Designing a nanobody against archease

The target is archease from the Terrabacteria group, possibly a single domain of the protein: MRTNPGGYRTFDHTADIGLEAWGPTLAEALRAAADGLQALLVRAGPVRERVRRKFNVRAPDVAALTVAWLNELIFAFDVDFLVFRRFEVRAAAPTELTALGYGETVDRSRHQVGTAVKAATYHDLVVAVDPATTRIRVVLDV

The starting nanobody, numbered sequentially rather than by an antibody scheme, is: DVQLQASGGGSVQAGGSLRLSCVASQNIEDFYSVGWYRQVPGSQRERVALIHEGGTDYAGSVEGRFTISRDNAKNSIYLQMNNLKPEDSAVYYCRALGENPYWGQGTQVTVSS

The two are predicted to dock like this:
């Protein structure tokens, strides 16, 4: 049975949380990182695909792009109360991504909010882009 | 493109009331979420009140004092602000969410003690 390419895991980082994500391409690793963040933001309750949200993110390099992408998602949660079940991500260059998020606004009767993530940071940031794989390691300020 | 025009800001003394209005250039039923946000200089914009699929949601600091409403026939979103406090002073923005998010222009609210 085929699942989305790539994966993620979380880890403790002093008083914060780390997120590691990977995939065969930059776009798939960025999608996996977004999935990992969503898993931290919503602890329980199924997220349905009721609405679709477009994202356009530009940054001067791949490290900045990664941080900006995750901070856009943190903003969408904090400011717009949006959570996502899945993403479609395109990264034609290391400086630009476009994405569609499929999800819904938080419903307090169905969703349990998880970790309060304040920001994705540059602390110990790794974005390694190789021909066969991309790996992301980011510390999230909680 | 979508335009949002916010108005109704001004100066009041603590304990006073203001009503903000936001008029959209298209049918506000096209948006899955509409709401009001505010920003104090040097800070990020923060959510004040939303109307969305999950119902209405208020920041804890305004709950019981502010009421968000919408009038689909007038393509308008309102924020009734009662019992205003100096910490409510900010630029208030309306926001509408469809496939793309949109911001309105800010309207200044100043509450003096």
């Amino acid at each position: 049975m085929r699942t989305n390419p790539g994966g993620y895991r979380t880890f403790d980082h002093t008083a914060d949380i780390g997120l590691e994500a990977w995939g065969p391409t930059l776009a798939e690793a960025l999608r996996a990182a977004a999935d990992g963040l969503q898993a931290l933001l919503v602890r329980a309750g199924p997220v349905r695909e009721r609405v679709r949200r477009k994202f356009n993110v530009r940054a001067p390099d791949v490290a900045a792009l990664t941080v900006a992408w995750l901070n856009e998602l943190i903003f969408a949660f904090d400011v717009d109360f949006l959570v996502f079940r899945r993403f479609e991500v395109r990264a034609a260059a290391p400086t630009e991504l476009t994405a569609l998020g499929y999800g819904e606004t938080v419903d307090r009767s169905r969703h349990q909010v998880g970790t309060a993530v304040k920001a994705a940071t540059y602390h110990d940031l790794v974005v390694a882009v190789d021909p066969a794989t991309t790996r992301i390691r980011v510390v999230l300020d909680v | 493109d979508v335009q949002l025009q916010a108005s109704g800001g001004g100066s009041v003394q603590a304990g006073g009331s203001l009503r903000l209005s936001c008029v959209a250039s298209q049918n506000i039923e096209d948006f899955y979420s509409v709401g009001w946000y505010r920003q104090v200089p040097g800070s990020q914009r923060e959510r004040v009140a939303l109307i969305h699929e999950g119902g209405t949601d208020y920041a804890g600091s305004v709950e019981g004092r502010f009421t968000i409403s919408r009038d689909n026939a007038k393509n308008s979103i309102y924020l009734q602000m009662n019992n205003l406090k100096p910490e409510d002073s900010a630029v208030y923005y309306c926001r509408a969410l469809g496939e793309n998010p949109y911001w309105g222009q800010g309207t200044q609210v100043t509450v003096s003690s």

All structures and binding effects described here are computed predictions, and none has been measured in a laboratory.

What does S33L+L97A do to the starting nanobody? The pair is predicted to strengthen binding and becomes the reference, the design that further swaps build on and are compared with. In CDR1, serine 33 only grazes target T105, whereas leucine rests against target D80. In CDR3, shortening residue 97 gives up most of its contact with D80. Binder Y32 gains a hydrogen bond to target R53, though several polar contacts elsewhere disappear. Neither swap can take the credit from this design alone.

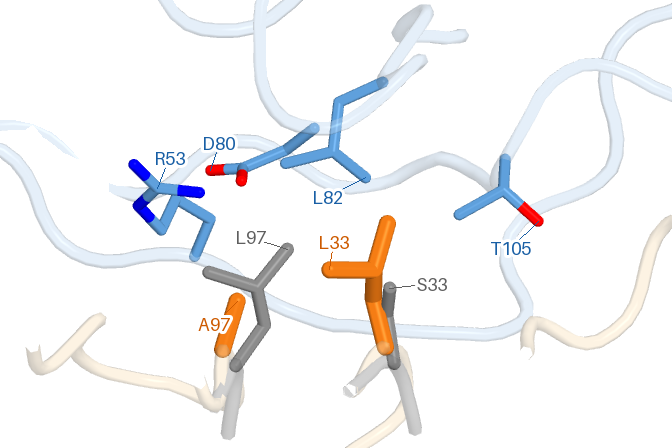
S33L+L97A, with old side chains in gray, new ones in orange, and target R53, D80, L82 and T105 in blue. Dashes in these pictures mark polar contacts in a single prediction; the discussion ignores those that don't recur across predictions.

What if A97L puts the leucine back? This is a far poorer predicted binder. Leucine 97 reaches target D80 and L82, but binder L33 loses its hold on D80 and binder Y32 its bond to target R53. Alanine therefore matters in this background, perhaps because a larger residue displaces its neighbors.

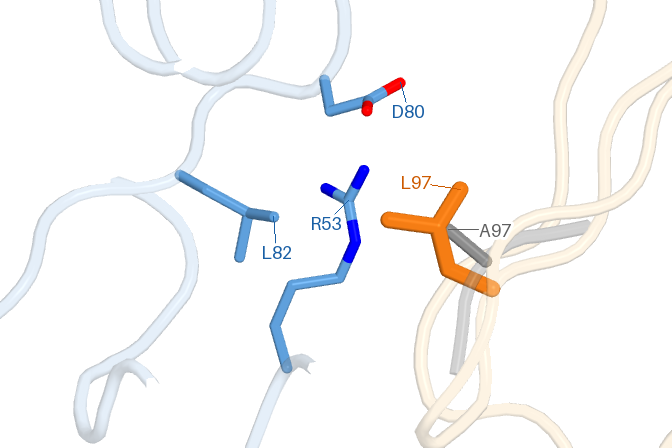
A97L beside target R53, D80 and L82.

How does Y32H+L33E fare? By the model, it is much less likely to bind. In the reference, Y32 lies against target V51, L82 and T105 while bonding to R53, and L33 touches target D80. The variant cannot be placed reliably, so its contacts are unknown. A smaller ring and an acid near D80 are both plausible causes.

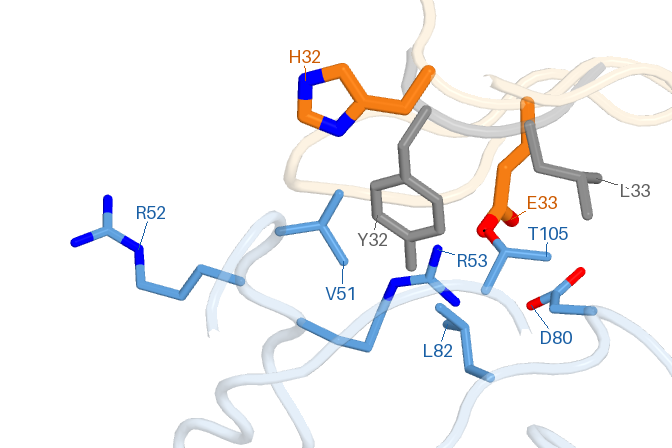
Y32H+L33E with target V51, R53, D80, L82 and T105.

What comes of D57S+A97V? Together they are expected to hurt badly. In CDR2, serine keeps little of the aspartate's contact with target F81, while valine 97 only brushes target R53 and D80. The binder also loses the bond from Y32 to target R53, the salt bridge from E53 to target R50, and the contact of W103 with target V79. Either swap could be responsible.

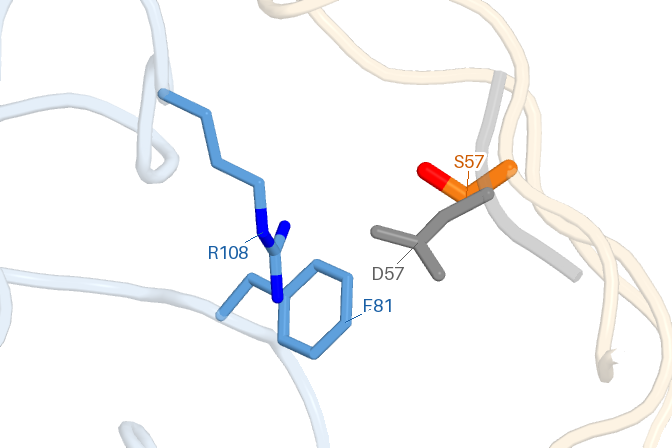
D57S near target F81 and R108.

And reversing the charge with D57K? It is predicted to weaken binding sharply. Lysine still leans on target F81, but it brings a positive charge close to target R108. Repulsion is a likely explanation, and the backbone of binder G54 also loses its hydrogen bond to target T105.

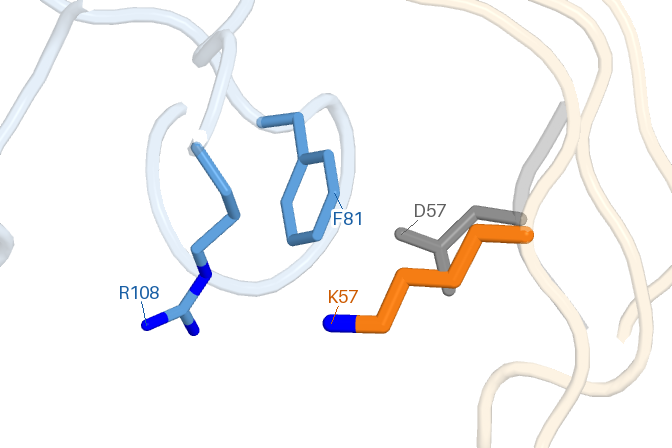
D57K near target F81 and R108.

Where does D57Y+P101Q lead? It gives a poorer predicted binder. Tyrosine maintains the contact with target F81, and glutamine in CDR3 lies against target R53 as proline does, adding a hydrogen bond. Meanwhile binder Y32 loses its own bond to R53. The glutamine may compete for that arginine, although the effects of the two swaps cannot be separated.

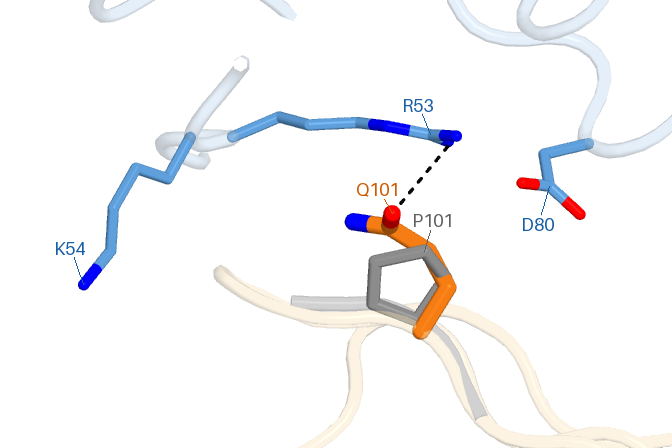
P101Q with target R53, K54 and D80.

What happens with Y32K+L33F? Predicted binding weakens greatly. Phenylalanine meets target V51 as well as D80, but lysine merely skims target R50 and V51, giving up the tyrosine's broad contact and hydrogen bond. Binder H52 and G54 also lose their bonds to target T105. A flexible, positive side chain probably suits this partly nonpolar, arginine-flanked patch poorly, though the phenylalanine may share the blame.

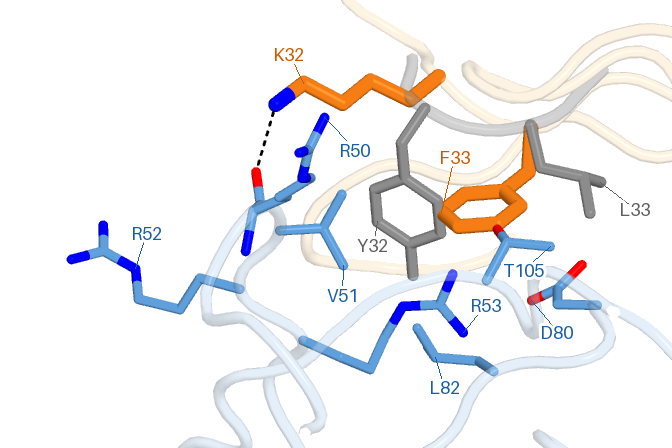
Y32K+L33F among target R50, V51, R53, D80, L82 and T105.

What if L33G removes that side chain altogether? The swap is expected to help, and this design, with G33 and A97, becomes the reference. Unlike leucine, which touches target D80, glycine makes no lasting contact with the target. The gains appear elsewhere: binder A97 settles against D80, binder R47 bonds to the backbone of target D78, and binder D57 forms a salt bridge with target R108, although the bond from binder G54 to target T105 goes. Removing bulk may let the surrounding residues fit better.

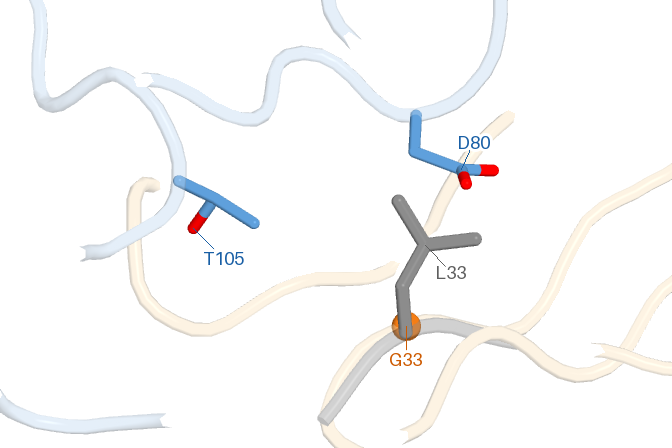
L33G with target D80 and T105.

How does L50F+E99D compare with this reference? The model makes it less likely to bind. In CDR2, phenylalanine contacts target D80 as leucine does. In CDR3, aspartate preserves the salt bridge to target R52 and the backbone hydrogen bond and contact with target K54, but the shorter chain no longer lies along R52. The bridge from binder D57 to target R108 is also lost.

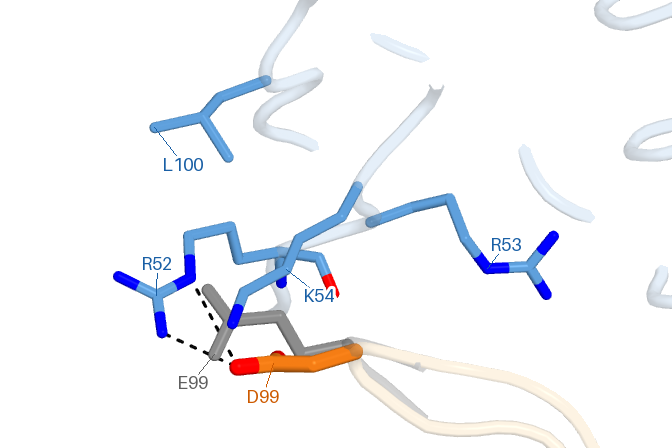
E99D with target R52, R53, K54 and L100.

What does L50F do on its own? It is predicted to weaken binding, so the aspartate at 99 is not needed for a loss. The ring touches target F81 in addition to D80, and binder H52 now meets F81 too. These added contacts do not explain the outcome, a reminder that touching more of the target need not mean fitting it better.

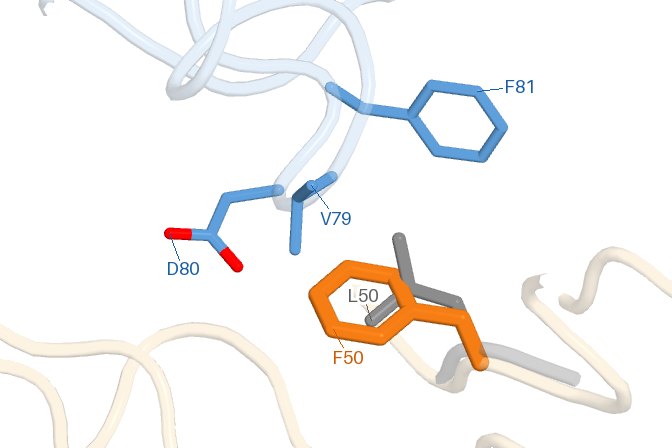
L50F beside target V79, D80 and F81.

What is the effect of Y32L? The design is a much poorer predicted binder. Leucine retains contact with target V51 and T105, but misses L82 and has no hydroxyl to offer R53. Binder A97 also slips off target D80. This single swap suggests that nonpolar character is not enough here, and that the tyrosine's ring, its hydroxyl or both matter.

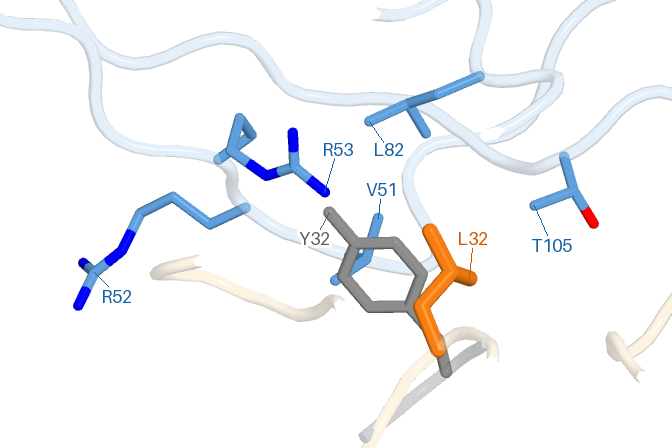
Y32L with target V51, R52, R53, L82 and T105.

How about E99Y? It is expected to hurt severely. Glutamate lies along target R52 and K54, pairing with the charge of R52 and bonding backbone to backbone with K54. With tyrosine, the model finds no dependable arrangement of the complex. Lost charge and added bulk beside this basic strand are reasonable suspects.

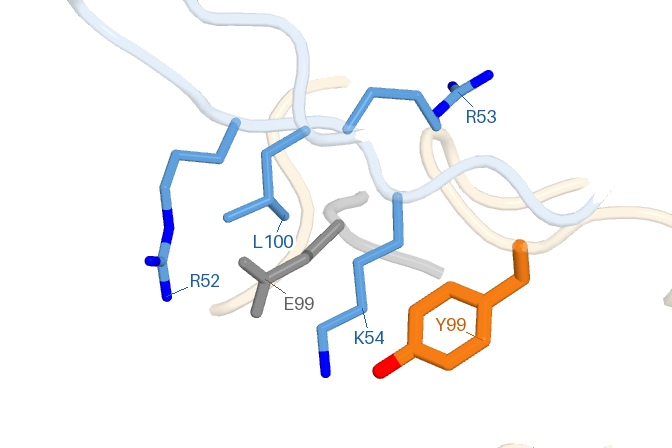
E99Y laid onto the reference pose, with target R52, R53, K54 and L100.

What follows from L50E? Binding becomes far less likely, by the model. Leucine sits against target D80, so glutamate would presumably put one negative charge beside another. That remains an inference, because the variant's placement is too uncertain to read contacts from.

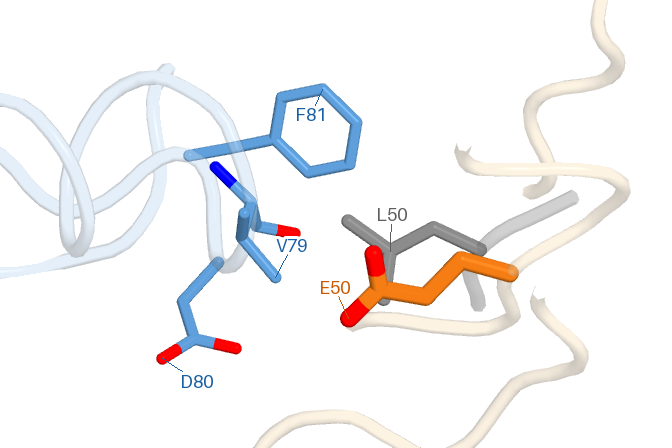
L50E beside target V79, D80 and F81.

How does Y32L+G98Y turn out? The combination is predicted to weaken binding greatly. This time leucine reaches target V51, L82 and T105, yet it still lacks the hydrogen bond to R53, and binder A97 again loses contact with target D80. Residue 98 bonds to R53 through its backbone whether it is glycine or tyrosine. The outcome resembles that of Y32L alone, with no sign of rescue.

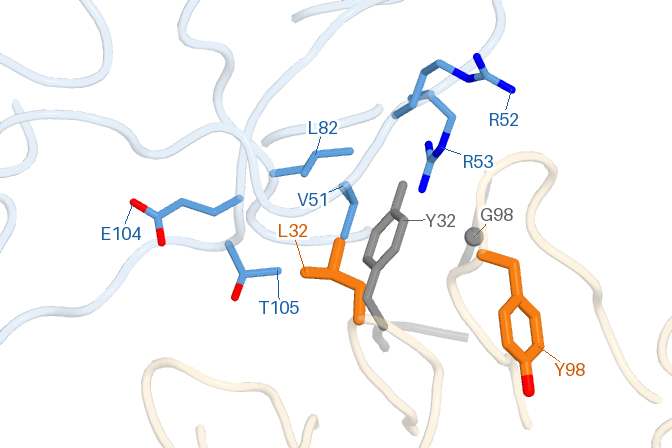
Y32L+G98Y with target V51, R53, L82, E104 and T105.

What does adding a methyl group through G98A do? Predicted binding is essentially unchanged, and the reference keeps its glycine. The backbone bond to target R53 persists, as it can without help from a side chain. Binder N100 picks up a contact with target K54, to no clear benefit.

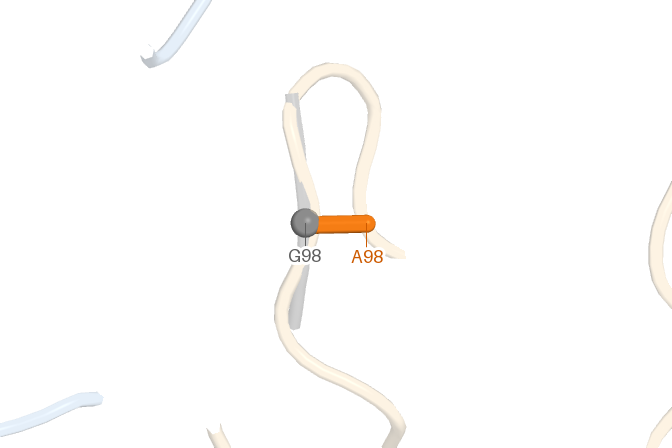
G98A, with no target residue near enough to be drawn.

And taking a methyl group away through A97G? This is expected to hurt a great deal. Alanine's methyl rests against target D80, and without it no trustworthy pose emerges. Glycine may leave a gap or make CDR3 too flexible.

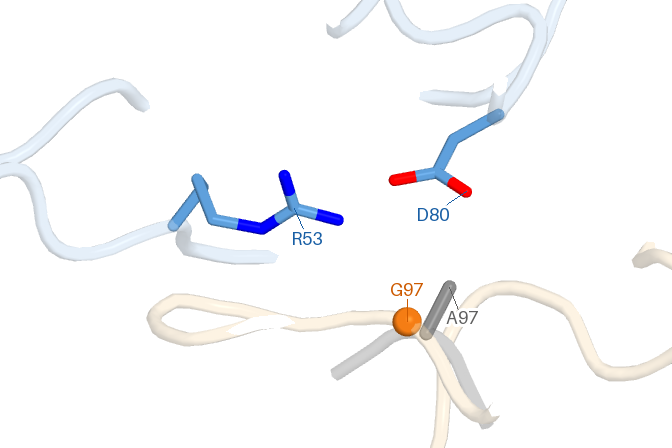
A97G laid onto the reference pose, with target R53 and D80.

The best design overall carries S33G+L97A relative to the start. It is a far better predicted binder than the starting nanobody, and its interface is modelled with confidence. Its sequence is: DVQLQASGGGSVQAGGSLRLSCVASQNIEDFYGVGWYRQVPGSQRERVALIHEGGTDYAGSVEGRFTISRDNAKNSIYLQMNNLKPEDSAVYYCRAAGENPYWGQGTQVTVSS

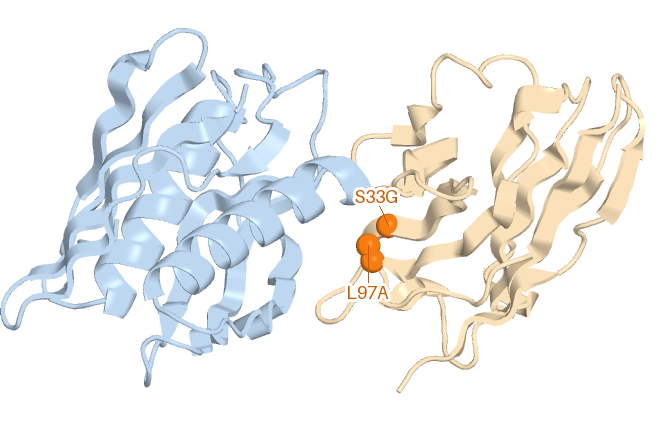
The whole final complex, with the target in pale blue, the binder in pale orange and the changes from the start as orange spheres.

What, then, does this target want from a binder? Along the target strand from R50 to K54, the predictions favor acids and hydrogen bonding partners. Binder E99 pairs with target R52 and the backbone of K54, binder E53 pairs with target R50, and the backbone of binder residue 98, glycine or alanine alike, bonds to target R53. They also favor tyrosine at binder position 32, which covers target V51, L82 and T105 while bonding to R53, with binder H52 adding a bond to T105.

Around target D78 to F81, the predictions favor a careful choice of size in the binder: glycine at 33, alanine at 97 and leucine at 50. Binder Y37, R47, R95 and W103 also line this surface, though no swap tests them. Aspartate is favored at binder position 57, where it touches target F81 and pairs with R108.

The predictions argue against replacing binder Y32 or E99, placing an acid beside target D80 or a positive charge beside target R108, and enlarging binder residue 50. At binder position 97 they favor a small side chain, with both leucine and glycine faring far worse than alanine.